# Substitutions in a minibinder against an HNH nuclease domain-containing protein

The target is an HNH nuclease domain-containing protein.

Target sequence: MVTQQRLKELFKYLPETGEFIRLIDIANQKAGSVAGYERDGYLVIGVDSTKEYAHRLAFLYMEGYMPEEVDHKDRDGLNNKWDNLRKSTSKQNKQNRKIPNKSGYSGISWNKQRQKWYVRIQGVYGGVFNYEDLSLAIKKANNLRVQKQGDFARLEEFQGTIPSLEELNK

Starting binder: MSPEERADMMQQLEFDLVPDMLEALEKMKGESDAAIIAAFEAINQSILEKNDLTAAEKQELRDYSVSVTNYLIAEKNQ

Computed backbone of the complex, before any changes:
Amino acid sequence: MVTQQRLKELFKYLPETGEFIRLIDIANQKAGSVAGYERDGYLVIGVDSTKEYAHRLAFLYMEGYMPEEVDHKDRDGLNNKWDNLRKSTSKQNKQNRKIPNKSGYSGISWNKQRQKWYVRIQGVYGGVFNYEDLSLAIKKANNLRVQKQGDFARLEEFQGTIPSLEELNK
Amino acid sequence: MSPEERADMMQQLEFDLVPDMLEALEKMKGESDAAIIAAFEAINQSILEKNDLTAAEKQELRDYSVSVTNYLIAEKNQ
């Protein structure tokens, strides 16, 4: 079992970036390098002879224990910034949790009853859009992001495909 | 209720608010903006009264209701 003490001997966790920086050379792993590799949308870090999710290690580092479940507030499993992590229950984190945003784009949700895309960015309603108009919904969400965040807004580009109605209506 | 469960509840209440306001708007064609806004406020007030919400959650839902109201009134008047 990994201890907080051992973790701090091997790594420096940067809460503002979510990165774990190696402190010592071990085998082919160089001090100063960023630790971890992606597995199924999450970052995994090897610690001695074990492997563990970075988001769980972040809690061990900062609070001295590993909670049963850790959740990413923005639903991006690679974003391990400290302010993006929270404890959650198995009920909210597992198979009965809501499927990640079915559109694939932040702030755009599918309403099964209305069969429409709904846009909401940072508490601002952006309207509804027909199924075929996902690209327009994305544009609206980006416009709202610019209005709220200015030139530093992180915009999302349409990836060229719309999720199938079969998948959206499951 | 956990913080995550409360966040999910709030998301659902905000999601349910919009269809109710759209339905009211359809039924109130020809009414003044003031009458429509009053109907929207009544819809939101009903949600606030029927749910056990914190003061912060009530304020979040009020702010969202204002955002939806402003959008729908602006769209109606185009």

All structures here are modeled, so every effect on binding is a prediction and not a measurement.

## Binder helices 1 and 3

What do E5V in helix 1 and V68P in helix 3 do for a starting binder with no reliable placement on the target?

The design comes out behind in the prediction, and the start remains the running best. There is still no dependable interface to explain the result, although proline may disrupt helix 3.

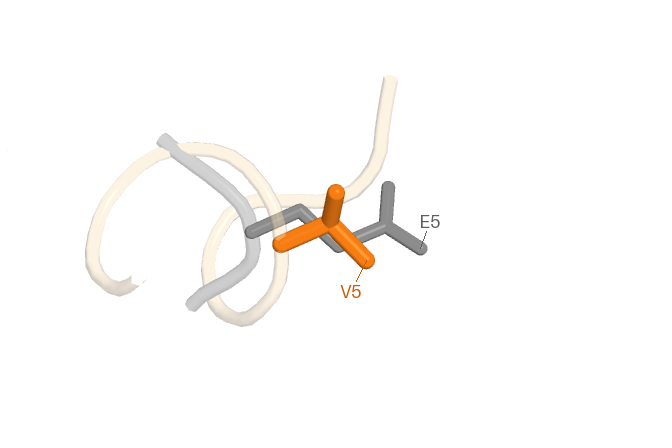
E5V, with the old binder laid onto the new pose, has the old side chain gray and the new one orange; target residues, blue in close-ups, are too distant to appear. Throughout, dashed lines are the polar contacts of just the one model drawn; some don't hold up in repeat predictions, and the text doesn't count them.

What if helix 1 instead takes P19D and L22W, at positions with no established contacts?

The calculation strongly favors this design, which becomes the running best. D19 packs against target R114, forms a salt bridge with it and hydrogen-bonds to target Y118, while W22 hydrogen-bonds to target Y125. These links probably help settle the binder, though neither substitution can be credited alone.

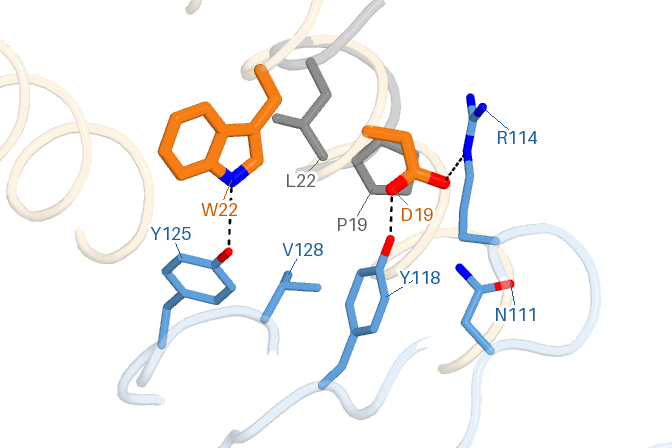
P19D and L22W are shown with target N111, R114, Y118, Y125 and V128.

How does W22D fare, replacing the ring that hydrogen-bonds to target Y125?

It comes out ahead in the prediction and joins D19 in the running best. The binder shifts, and D22 forms a salt bridge with target R114. A second acid near this arginine appears more useful than the bond to tyrosine.

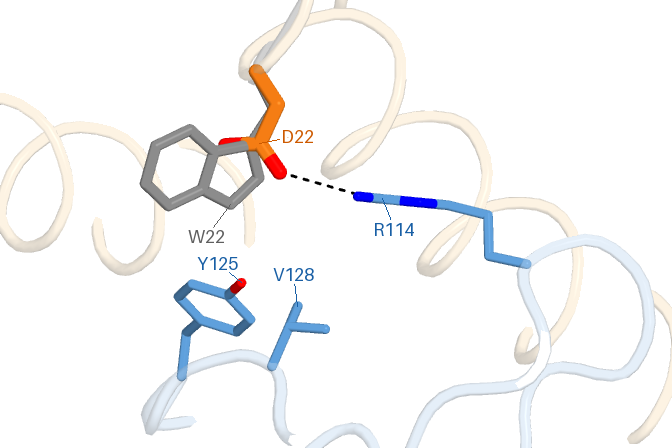
W22D is shown with target R114, Y125 and V128.

## The target surface from S109 to R120

Binder E14 packs against target R120 in a salt bridge, and F15 rests on target S109, W110, N111 and Y118. What follows from E14K with F15D?

Predicted binding is much weaker. The binder has no reliable placement, plausibly because lysine repels the arginine and aspartate cannot replace the ring's broad packing surface.

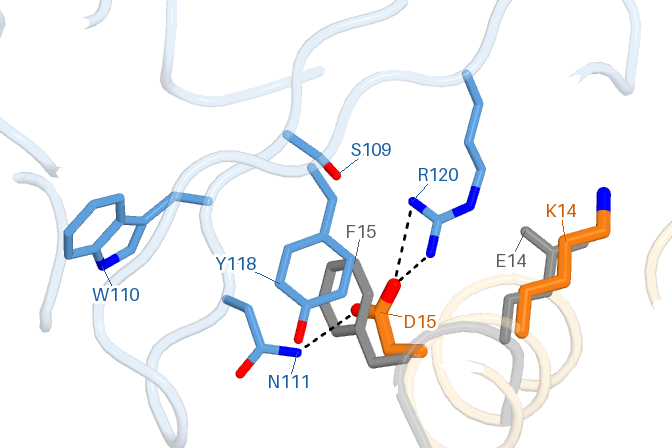
E14K and F15D appear with target S109, W110, N111, Y118 and R120.

What about D19L with E60Q, given that D19 bonds to target N111, Y118 and R114, and E60 pairs with target R120?

The pair is heavily disfavored by the calculation. In a shifted pose, L19 only packs against R114 and Q60 hardly reaches R120. Binder Y64 gains contact with target G123, while F15 loses target W110. Removing two salt bridges and the hydrogen bonds is the likely cost.

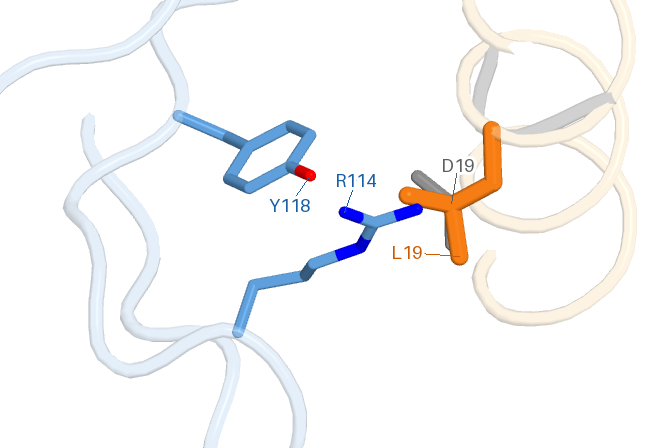
D19L appears with target R114 and Y118, the old binder laid onto the new pose.

What happens when F15D and D19S replace both the ring on the target's S109 patch and the acid paired with target R114?

The design falls far behind the running best in the prediction. No dependable binding pose remains, suggesting that these neighbors on helix 1 anchor the interface between them.

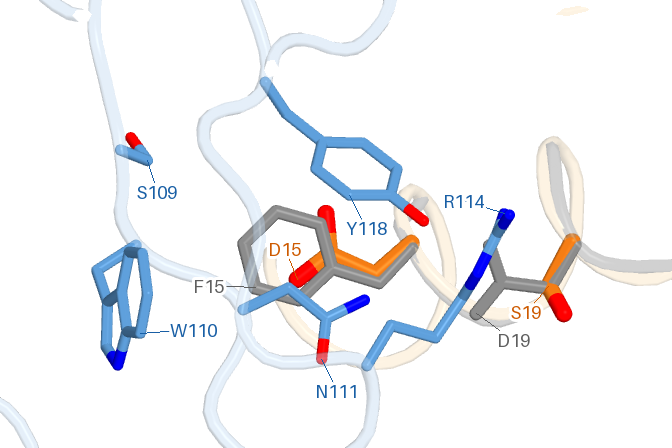
F15D and D19S, laid onto the earlier pose, appear with target S109, W110, N111, R114 and Y118.

## Around target Y125 and R114

Binder D22 pairs with target R114, and Y71 lies along target Y125, G126 and G127. How do D22Y and Y71H compare?

They are inferior by the score. Y22 trades the salt bridge for a hydrogen bond to target Y125 and packing on target V128, while H71 touches only Y125. The new contacts may not repay the lost charge pair and reduced strand coverage.

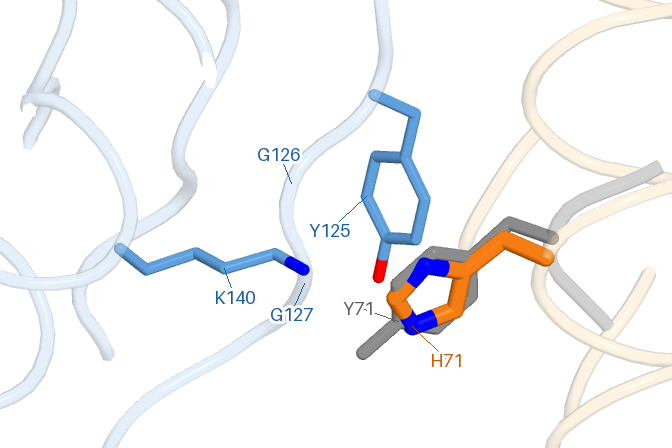
Y71H is drawn with target Y125, G126, G127 and K140.

What comes of F15W and V68L, which enlarge the side chains on the target's S109 patch and Y125, respectively?

The combination is predicted to be strongly deleterious. Both positions keep their partners, but binder D19 loses its hydrogen bond to target N111, and D22 its salt bridge to target R114. Extra bulk may push these polar groups out of alignment.

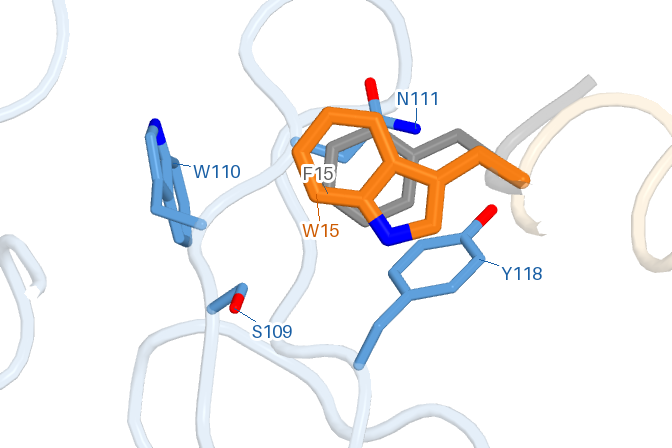
F15W is drawn with target S109, W110, N111 and Y118.

Binder Q12 grazes target Q113, and S67 hydrogen-bonds to the backbone of target Y125. What do Q12F and S67A change?

They are predicted to be about neutral and are not carried forward. The binder adopts a different pose, with F12 against target Y125 and A67 against target P100, so the result says little about the serine's value in the earlier arrangement.

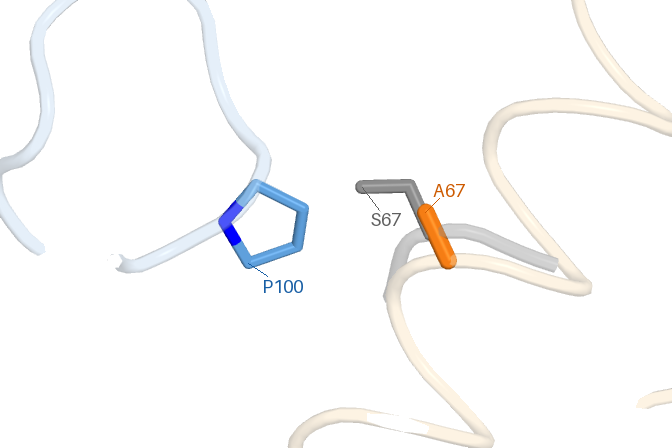
S67A is drawn with target P100, the old binder laid onto the new pose.

How does D19W alone perform in place of the aspartate that links target N111, R114 and Y118?

It comes out far behind in the prediction. W19 packs against R114 without the polar bonds, the pose shifts, and binder D22 loses its salt bridge too. Packing seems a poor replacement for charge and hydrogen bonding here.

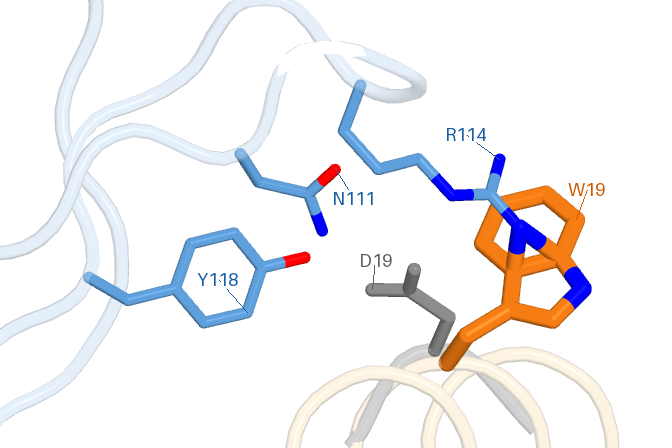
D19W is shown beside target N111, R114 and Y118.

And D19E, which offers those same three target residues an acid one carbon longer?

The calculation strongly disfavors it. E19 keeps the bonds to N111 and R114 but not Y118. The binder shifts, its E4 gaining a salt bridge with target K98 as D22 loses R114. Position 19 apparently needs a particular reach as well as a negative charge.

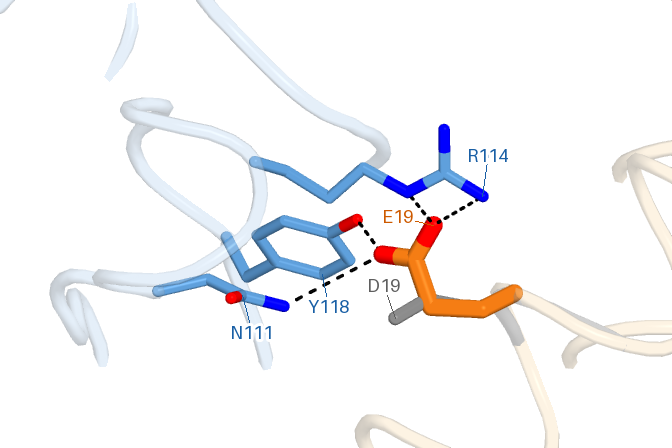
D19E is shown beside target N111, R114 and Y118, the old binder laid onto the new pose.

## Target R120 and the neighboring strands

Binder Y64 leans on target R120 and Y125, and Y71 covers target Y125 through G127. What is the effect of Y64Q with Y71M?

Predicted binding is far weaker. The model no longer places the binder reliably, perhaps because flexible side chains cannot cover the strands as two flat rings do.

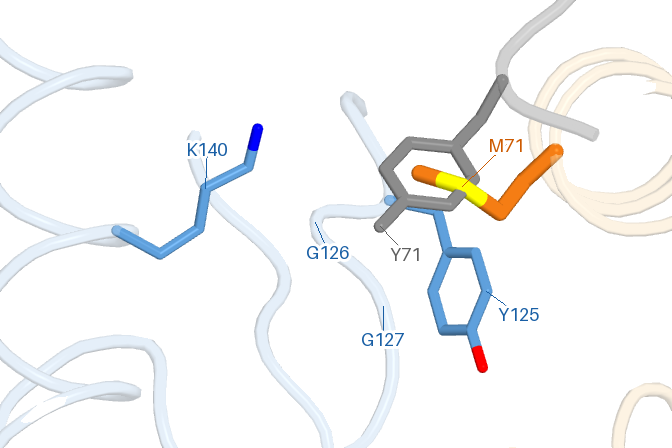
Y71M appears with target Y125, G126, G127 and K140.

Where do F15I and D16Y lead, when F15 covers the target's S109 patch and D16 just brushes target Q113?

This design is greatly inferior by the score. I15 scarcely meets target N111, and Y16 finds no lasting partner. As the pose shifts, binder Q11 loses its hydrogen bond to target S109, while Y64 gains target G123. Branched isoleucine probably fits the patch poorly despite being hydrophobic.

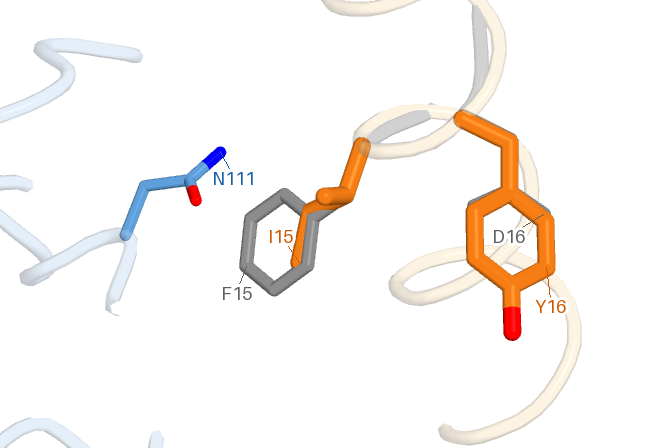
F15I and D16Y appear with target N111, the old binder laid onto the new pose.

What about Y64I and S67N, replacing the ring against target R120 and Y125 and the serine bonded to that tyrosine's backbone?

Together they are predicted to be highly deleterious. I64 retains only R120, while N67 keeps the backbone bond and adds packing on target V124. Lost ring contact with Y125 is a plausible cause, though the larger asparagine may contribute.

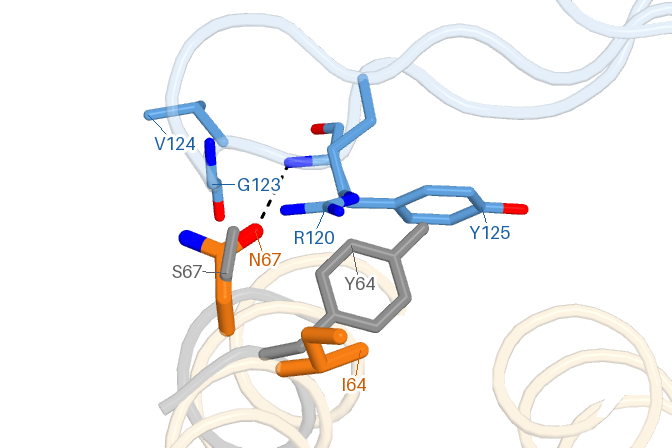
Y64I and S67N appear with target R120, G123, V124 and Y125.

## The contact face of helix 1

Binder E14 forms a salt bridge with target R120, whereas E23 has no consistent partner. How do E14S and E23D fare?

The calculation favors them, and both enter the running best. S14 hydrogen-bonds to R120, and D23 forms a salt bridge with target R114 as D22 loses its own. The shorter side chains may fit the two arginines better, but this comparison cannot separate their effects.

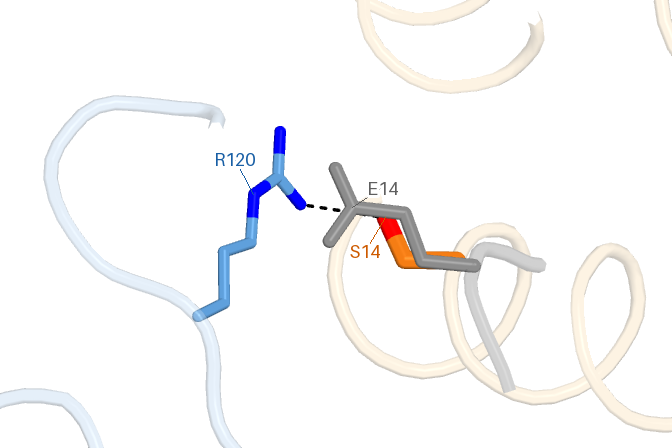
E14S is shown with target R120.

What do F15M and D19S do, replacing the ring on the target's S109 patch and the acid held among target N111, R114 and Y118?

They leave predicted binding much weaker. M15 reaches target S109 and N111 but loses W110 and Y118. S19 hydrogen-bonds to N111 and has a backbone hydrogen bond with R114, and binder Y64 gains target G123. These contacts probably cannot offset the missing ring and salt bridge.

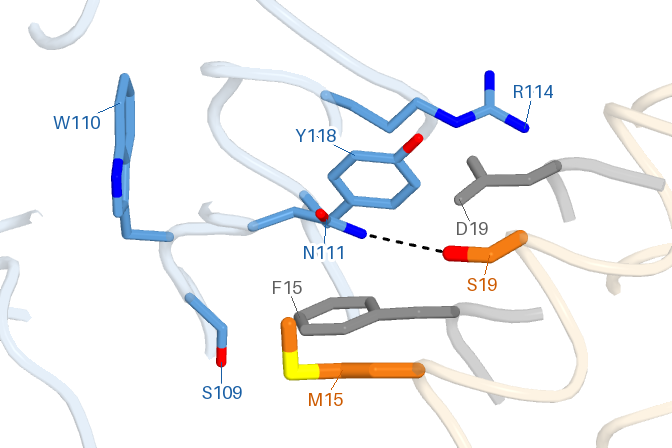
F15M and D19S are shown with target S109, W110, N111, R114 and Y118.

What happens when D23N turns an acid paired with target R114 into an amide?

The design comes out behind in the prediction. N23 makes no persistent target contact. Because the two side chains are similar in size, charge is probably what makes D23 useful.

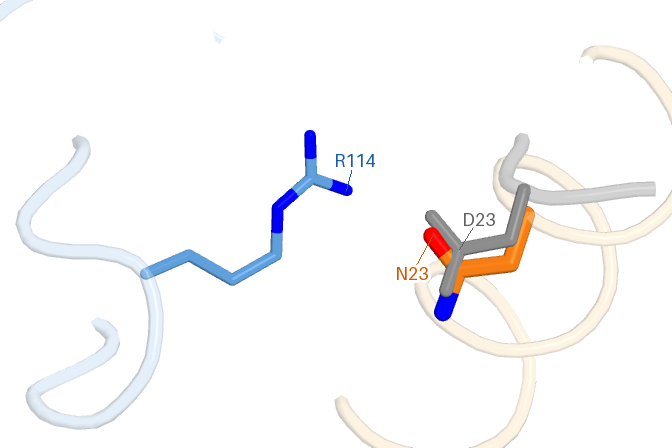
D23N is shown with target R114.

How do F15V and Y71W compare with the rings resting on the target's S109 patch and its Y125 strand?

They are strongly disfavored by the calculation. The binder has no trustworthy placement, so contacts cannot apportion the loss. Valine may be too small for its patch, and tryptophan may sit awkwardly on the strand.

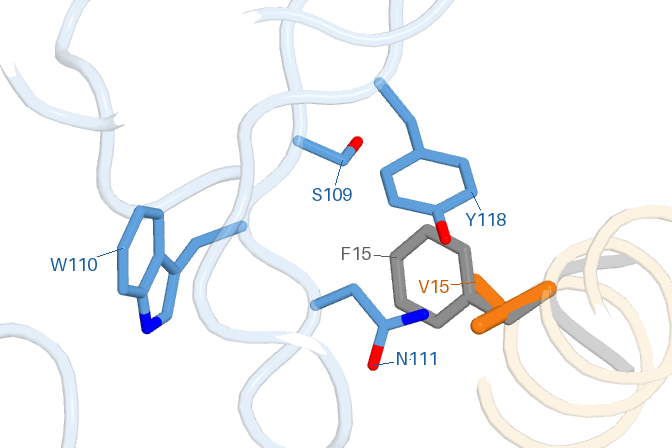
F15V, laid onto the earlier pose, is shown with target S109, W110, N111 and Y118.

## The whole interface

The best design overall carries E14S, P19D, L22D and E23D. It comes out far ahead of the start in the prediction, with a confidently modeled interface.

Final binder: MSPEERADMMQQLSFDLVDDMDDALEKMKGESDAAIIAAFEAINQSILEKNDLTAAEKQELRDYSVSVTNYLIAEKNQ

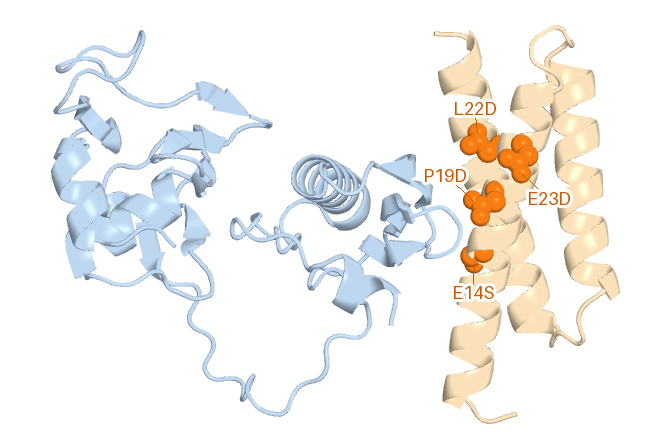
The final complex has the target pale blue, the binder pale orange and the side chains that differ from the start as orange spheres.

What does this target want from a binder?

On helix 1, the predictions favor phenylalanine at 15 against target S109, W110, N111 and Y118, and aspartate at 19 linking target N111, R114 and Y118. They also favor a second acid for R114, supplied by binder D23. Small, polar S14 bonds to target R120, and hydrophobic V18 rests on target Y118 and Y125.

On helix 3, the favored design pairs acidic E60 with target R120 and surrounds target Y125 with aromatic Y64 and Y71, compact V68, and the backbone-bonding hydroxyl of S67.

The predictions argue most directly against lengthening or replacing binder D19 and against neutralizing D23. Every design that changes binder F15, E60, Y64, V68 or Y71 also falls behind, so these residues are best kept, although each is tested only alongside another substitution.